Substitutions in a nanobody against an aldo/keto reductase

The target was an aldo/keto reductase from the Terrabacteria group, possibly a single domain of it.

Target sequence: MIATKVGFAYDPADGLREDASPARLRAQVEENLRRLGRDHLDVVNLRIVRRPGRDRVAESFGALAALREAGLIRHLGLSNVRLDHLDEAQAIAPVVCVQNTYALDNRGDQDALLRECGARQVAYVP

Starting nanobody, numbered sequentially rather than by an antibody scheme: EVQLQESGGGLVQAGGSLRLSCAASGSISSIKATGWYRQAPGKQREVVAVITKAGVLYYVDSVKGRFTISRDNAKNTVYLQMNSLKPEDTAVYYCNVLLNPDTGDREWGKGTLVTVSS

In silico complex, binder last:
Amino acid sequence: MIATKVGFAYDPADGLREDASPARLRAQVEENLRRLGRDHLDVVNLRIVRRPGRDRVAESFGALAALREAGLIRHLGLSNVRLDHLDEAQAIAPVVCVQNTYALDNRGDQDALLRECGARQVAYVP
Amino acid sequence: EVQLQESGGGLVQAGGSLRLSCAASGSISSIKATGWYRQAPGKQREVVAVITKAGVLYYVDSVKGRFTISRDNAKNTVYLQMNSLKPEDTAVYYCNVLLNPDTGDREWGKGTLVTVSS
Repeated sequence: MIATKVGFAYDPADGLREDASPARLRAQVEENLRRLGRDHLDVVNLRIVRRPGRDRVAESFGALAALREAGLIRHLGLSNVRLDHLDEAQAIAPVVCVQNTYALDNRGDQDALLRECGARQVAYVP
Repeated sequence: EVQLQESGGGLVQAGGSLRLSCAASGSISSIKATGWYRQAPGKQREVVAVITKAGVLYYVDSVKGRFTISRDNAKNTVYLQMNSLKPEDTAVYYCNVLLNPDTGDREWGKGTLVTVSS
């Protein structure tokens, strides 16, 4: 089972940046399908580039959910998210996993998210 | 079990048009999406277009603006209208239905050959 992350780009001048419009997500999924030579991707994680007050996930996750509905993605996941992101995404489509960095300076928020993932049967991948 | 009947393939000159049909029978209420895939000689099979049960559309970039997928629910038939055909569109076109998005269960048609001559 292969996991693919989408929703971001690396610019040598500007570093990591959000690249998560519906059109960009479709293009990223298409590139991965071609590169892997497959009819579908097993797990696609939407990686959030956090922007306080401006990082809602509904539009981007909705685009991936449409690709899952079309059979191009089997399972959806999230990366670098808060609990409010998971809530928003799950209102749209099933989420199979969350992949976050667990660090000392965000332990409280990550502990709550970890507990909720356990309660909701969502795999937490540090 | 779902059965698929494809039709509409053939030989056409570049710039021409064809309309492929995929008629479904059997357990059609289980169909979640219907799509067209193609495989050119020596290449991997690739998605061309998909229409979901809810009516959501997907097209691979190379066919956008030239191909249109549509559905006639009364006939349980999905169409692929292919305009402005290019020699690069030459392939066997397969109809496919997604039955279970969680397991990836699918049913495939036998394929219909489209040949685009220059």

All structures and binding outcomes here are computed predictions, with no measurements behind them.

1. Mutant K32L/A54P; predicted target binding greatly diminished relative to the starting design, which remained the reference. K32 in CDR1 had made no steady contact, and A54 in CDR2 had only grazed target E69. The mutant could not be placed reliably on the target, a loss these sparse contacts did not explain.

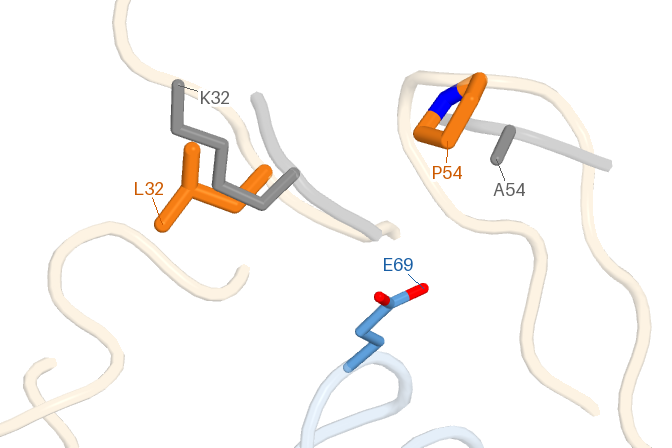
K32L/A54P and target E69, with old side chains in gray, new ones in orange and target residues in blue. Each close-up shows one of several predicted models, with close polar atoms joined by dashes; only those that persist from model to model count as bonds in the text.

2. In the computational screen, A33Y/Y58K was predicted to weaken binding severely. A33 in CDR1 had rested against target A70, while Y58 in CDR2 had hydrogen-bonded to target E30 and covered target L67 and L72. No dependable binding geometry emerged. Crowding at 33 or a charge beside the leucines could have been responsible.

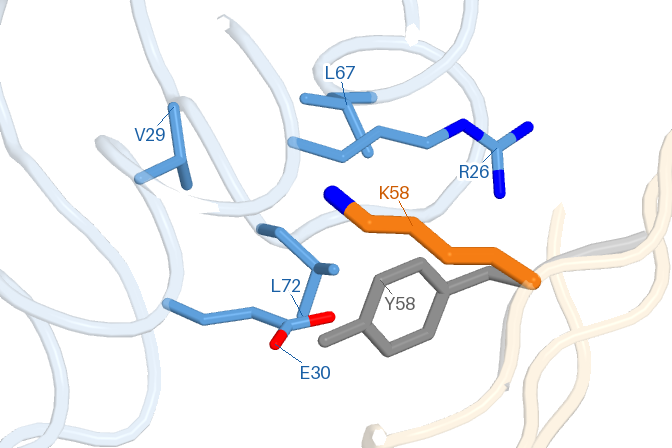
Y58K, laid onto the reference pose, with target R26, V29, E30, L67 and L72.

3. As for Y59H/D102N, the binder ended up with far worse predicted binding. Y59 in CDR2 had merely brushed target E30, but D102 in CDR3 had formed a salt bridge with target R68 and a backbone hydrogen bond to target R74. The mutant's position was uncertain. Losing the negative charge was a plausible cause, although neither substitution was tested alone.

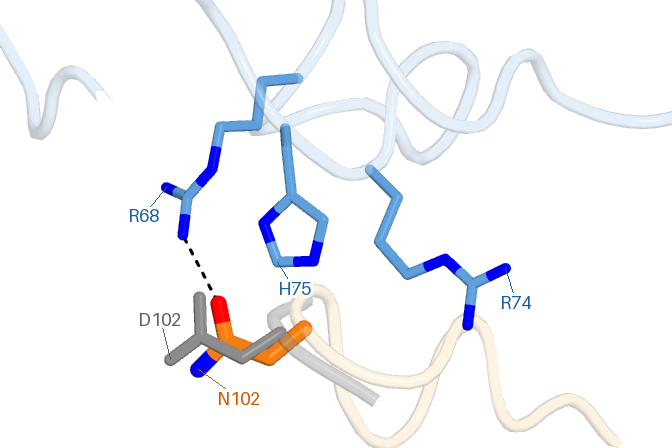
D102N with target R68, R74 and H75.

4. The modelled interaction made by V50T/T52H lost much strength against the reference. Both CDR2 residues had lain against target A70, and T52 also against target E69. No convincing complex was found. This close fit may have tolerated neither a polar hydroxyl nor a bulky ring, but the two effects could not be separated.

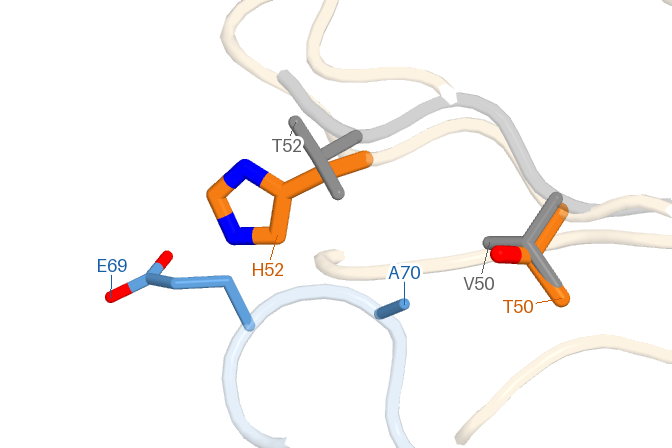
V50T/T52H with target E69 and A70.

5. When R106S was introduced into the binder, predicted binding weakened sharply. R106 in CDR3 had hydrogen-bonded to the backbone of target G71, in a loop. With serine, the nanobody had no well-defined placement. This single substitution suggested that the long arginine supplied an important bond that serine could not reach.

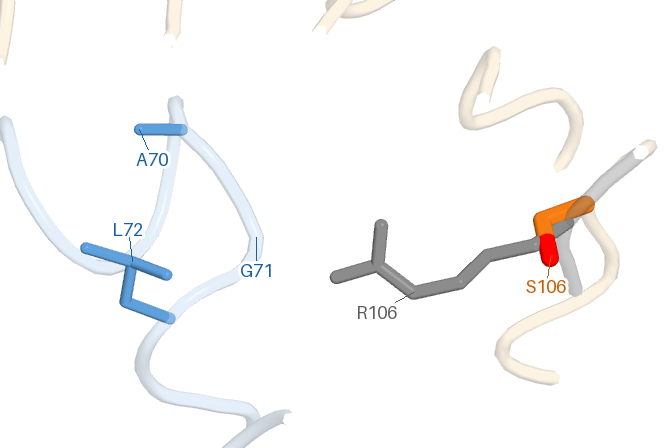
R106S, laid onto the reference pose, with target A70, G71 and L72.

6. Carrying V56N, the nanobody was expected to be a stronger binder than the reference. V56 in CDR2 had skimmed target A66 and E69, whereas N56 made no steady contact. Elsewhere, binder Y37 gained a hydrogen bond to the backbone of target D39, and binder D102 a backbone hydrogen bond to target H75. A polar side chain may have suited this edge position, though its own contacts did not explain the gain. The mutant became the reference.

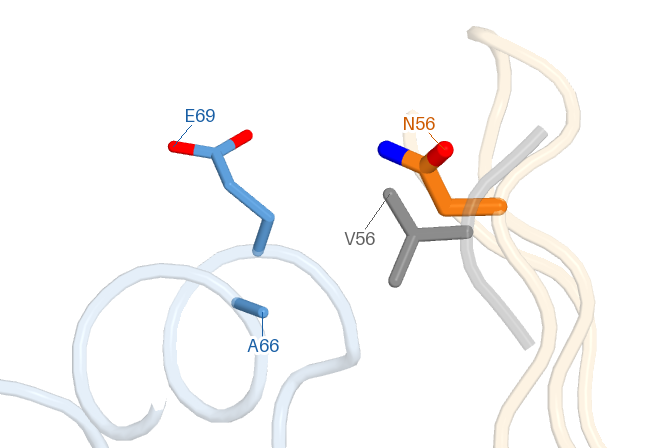
V56N with target A66 and E69.

7. Mutant Y58G; computed binding fell steeply. Binder Y58 had hydrogen-bonded to target E30 and pressed against target E30, L67 and L72. Glycine removed the whole side chain, and no reliable complex remained. The leucines presumably lost their hydrophobic partner, although added backbone flexibility could also have contributed.

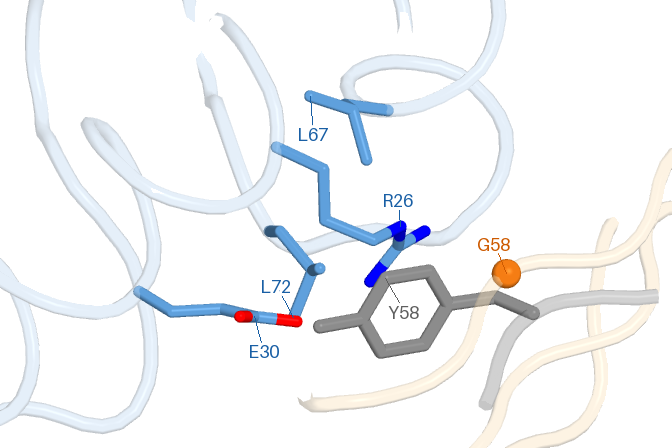
Y58G with target R26, E30, L67 and L72.

8. In the screen, Y58A was predicted to weaken binding greatly. A methyl group replaced the ring that had spanned target E30, L67 and L72, and the binder's placement again became uncertain. Because alanine is less flexible than glycine, the missing side chain seemed the better explanation for both results.

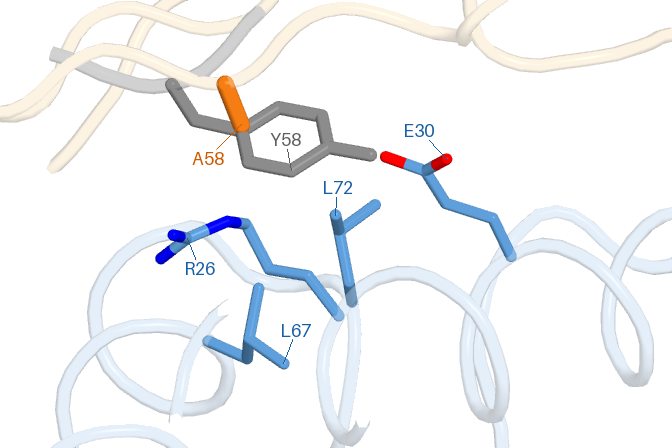
Y58A with target R26, E30, L67 and L72.

9. As for Y58W, the nanobody ended up binding worse in the prediction. W58 still covered target L67 and L72 but lost the hydrogen bond and packing with target E30. Binder D61 now met that glutamate, and binder T103 gained a backbone hydrogen bond to target R74, while binder D102 lost its bond to target H75. Keeping an aromatic ring apparently limited the damage, but the larger indole seemed a poorer fit.

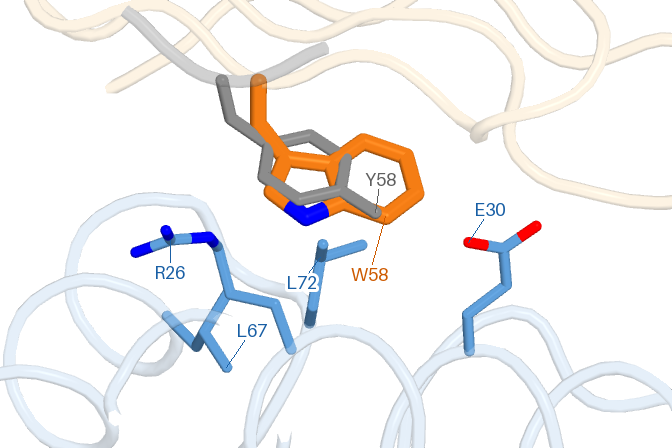
Y58W with target R26, E30, L67 and L72.

10. The modelled interaction made by Y58F/P101V gained strength over the reference. F58 kept target L67 and L72 without the hydrogen bond to target E30. In CDR3, P101 had scarcely reached target R68 and R74, whereas V101 settled against target R68 and E69. Binder K64 no longer sat near the like charge of target R26, though binder D102 lost its backbone hydrogen bonds to target R74 and H75. The tyrosine hydroxyl appeared dispensable here, but neither substitution could be credited alone. Both joined V56N in the reference.

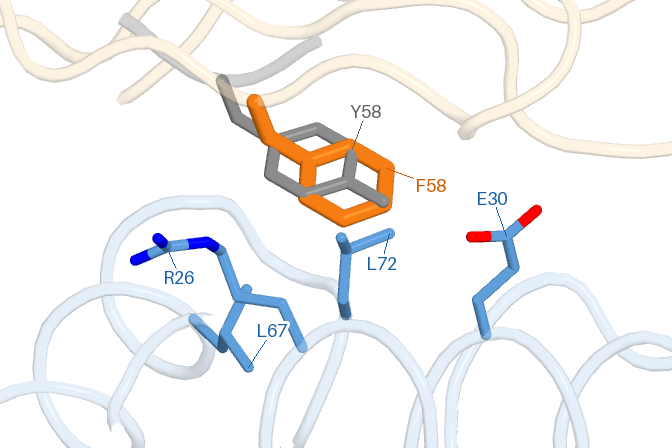
Y58F with target R26, E30, L67 and L72.

11. When T52S/F58N was introduced, predicted binding became far weaker. Binder T52 had leaned on target A70, but S52 only grazed target E69. N58 exchanged the ring's firm contact with target L67 and L72 for glancing ones with those leucines and target R26 and A70. Lost nonpolar packing probably outweighed a restored backbone hydrogen bond from binder D102 to target R74.

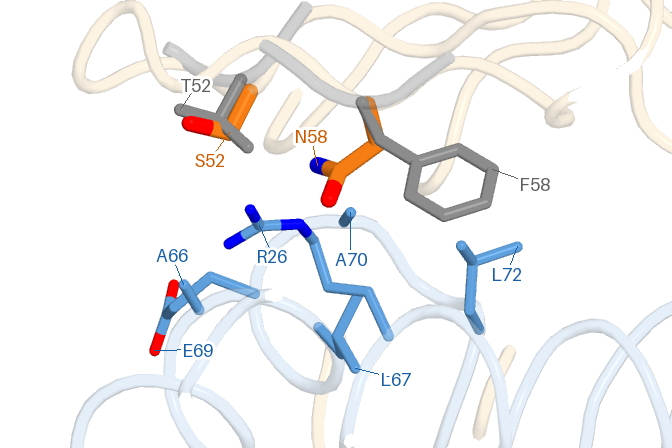
T52S/F58N with target R26, L67, E69, A70 and L72.

12. Carrying D102K, the nanobody was expected to be a much weaker binder than the reference. The salt bridge from binder D102 to target R68 disappeared, and the nanobody adopted a different pose, with K102 touching and hydrogen-bonding to target Q121. Reversing the charge probably turned attraction to the arginine into repulsion.

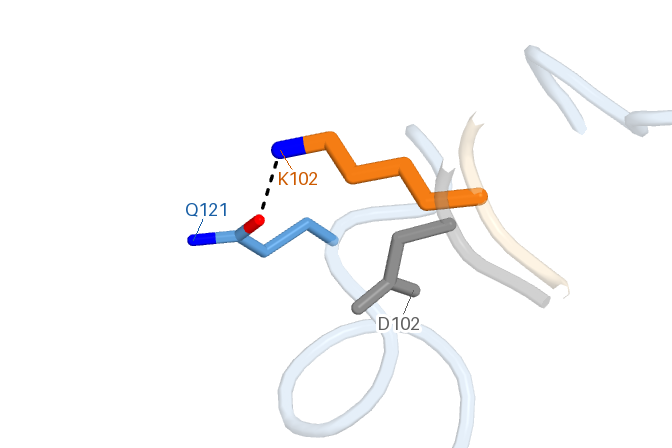
D102K with target Q121, the reference binder laid onto the new pose.

13. Mutant F58W; predicted target binding diminished. Binder F58 had contacted target L67 and L72, whereas W58 lay against target R26, E30 and L72 and left L67. Tryptophan had now fallen short of both tyrosine and phenylalanine, suggesting that ring shape mattered more than extra surface.

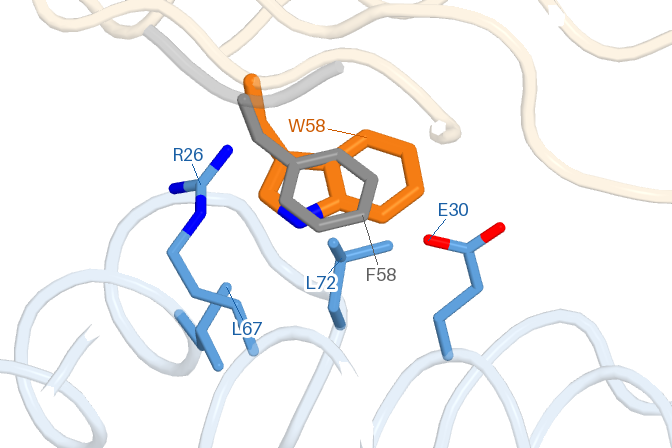
F58W with target R26, E30, L67 and L72.

14. In the screen, G104S was predicted to strengthen binding. G104 in CDR3 had hardly met target R74, but S104 hydrogen-bonded to target H40 and nestled against both of these loop residues. Binder D102 regained its backbone hydrogen bonds to target R74 and H75. In exchange, binder V60 and V101 lost contact with target E30 and E69 respectively, and binder K64 again approached target R26. The small hydroxyl side chain plausibly anchored CDR3, and G104S was carried into the reference.

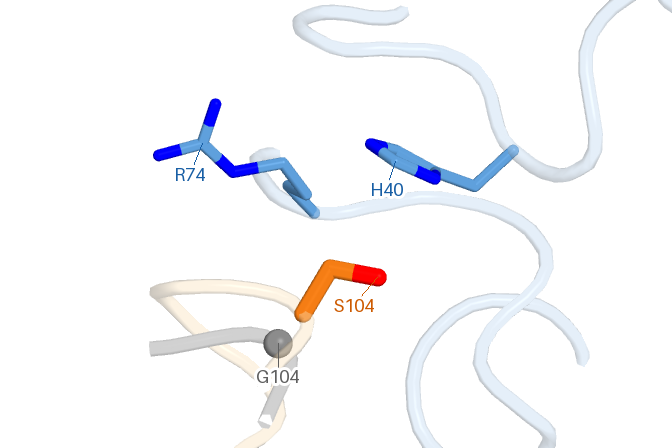
G104S with target H40 and R74.

15. As for F58G, the binder ended up with far worse computed binding. F58 had covered target E30, L67 and L72. Without the ring, the nanobody sat differently, and G58 only brushed target A58 and E88. The earlier improvements apparently could not replace this aromatic anchor.

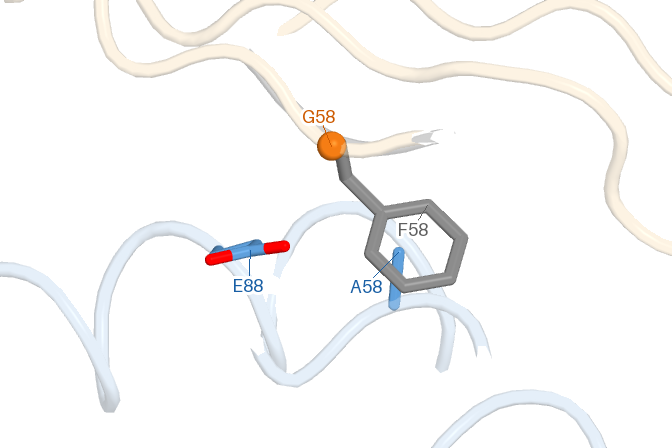
Binder F58G with target A58 and E88, the reference binder laid onto the new pose.

16. The modelled interaction made by V50M/L98Y lost a great deal of strength against the reference. V50 in CDR2 had fitted against target A70, and L98 in CDR3 against target G71. No trustworthy arrangement was found for the mutant. Such small target residues allow a close approach, so either larger side chain may have crowded the interface.

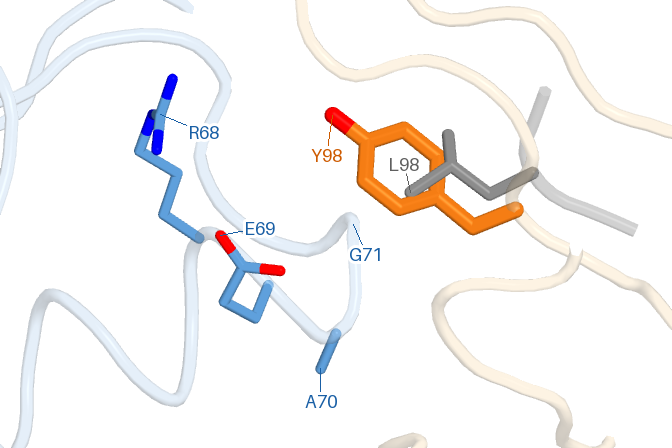
L98Y with target R68, E69, A70 and G71.

The best design overall was V56N/Y58F/P101V/G104S, predicted to bind far better than the start, with a confidently modelled interface.

Final sequence: EVQLQESGGGLVQAGGSLRLSCAASGSISSIKATGWYRQAPGKQREVVAVITKAGNLFYVDSVKGRFTISRDNAKNTVYLQMNSLKPEDTAVYYCNVLLNVDTSDREWGKGTLVTVSS

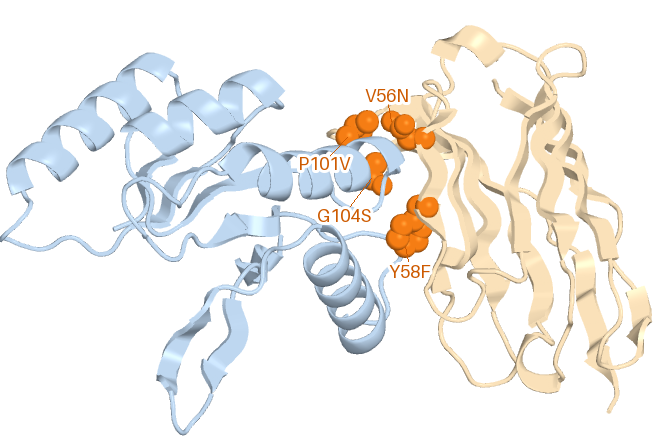
The whole final complex, with the target in pale blue, the binder in pale orange and side chains that differ from the start as orange spheres.

The predictions favored a binder that enclosed the target's helix end and loop from L67 to H75. Binder position 58 needed a six-membered aromatic ring over target L67 and L72, phenylalanine in the best design. In CDR3, they favored aspartate at 102 opposite target R68, arginine at 106 reaching the backbone of target G71, and serine at 104 bonding to target H40. Asparagine was preferred to valine at binder position 56, while valine at 101 was supported only together with Y58F. Framework residues Y37, R45 and W108 surrounded target D39 but were never varied.

The predictions disfavored removing or enlarging the ring at binder position 58, reversing the charge at 102, and shortening 106 to serine. They also argued for keeping binder A33, V50, T52 and L98 against target A70 and G71 without added bulk, although that evidence came only from paired substitutions.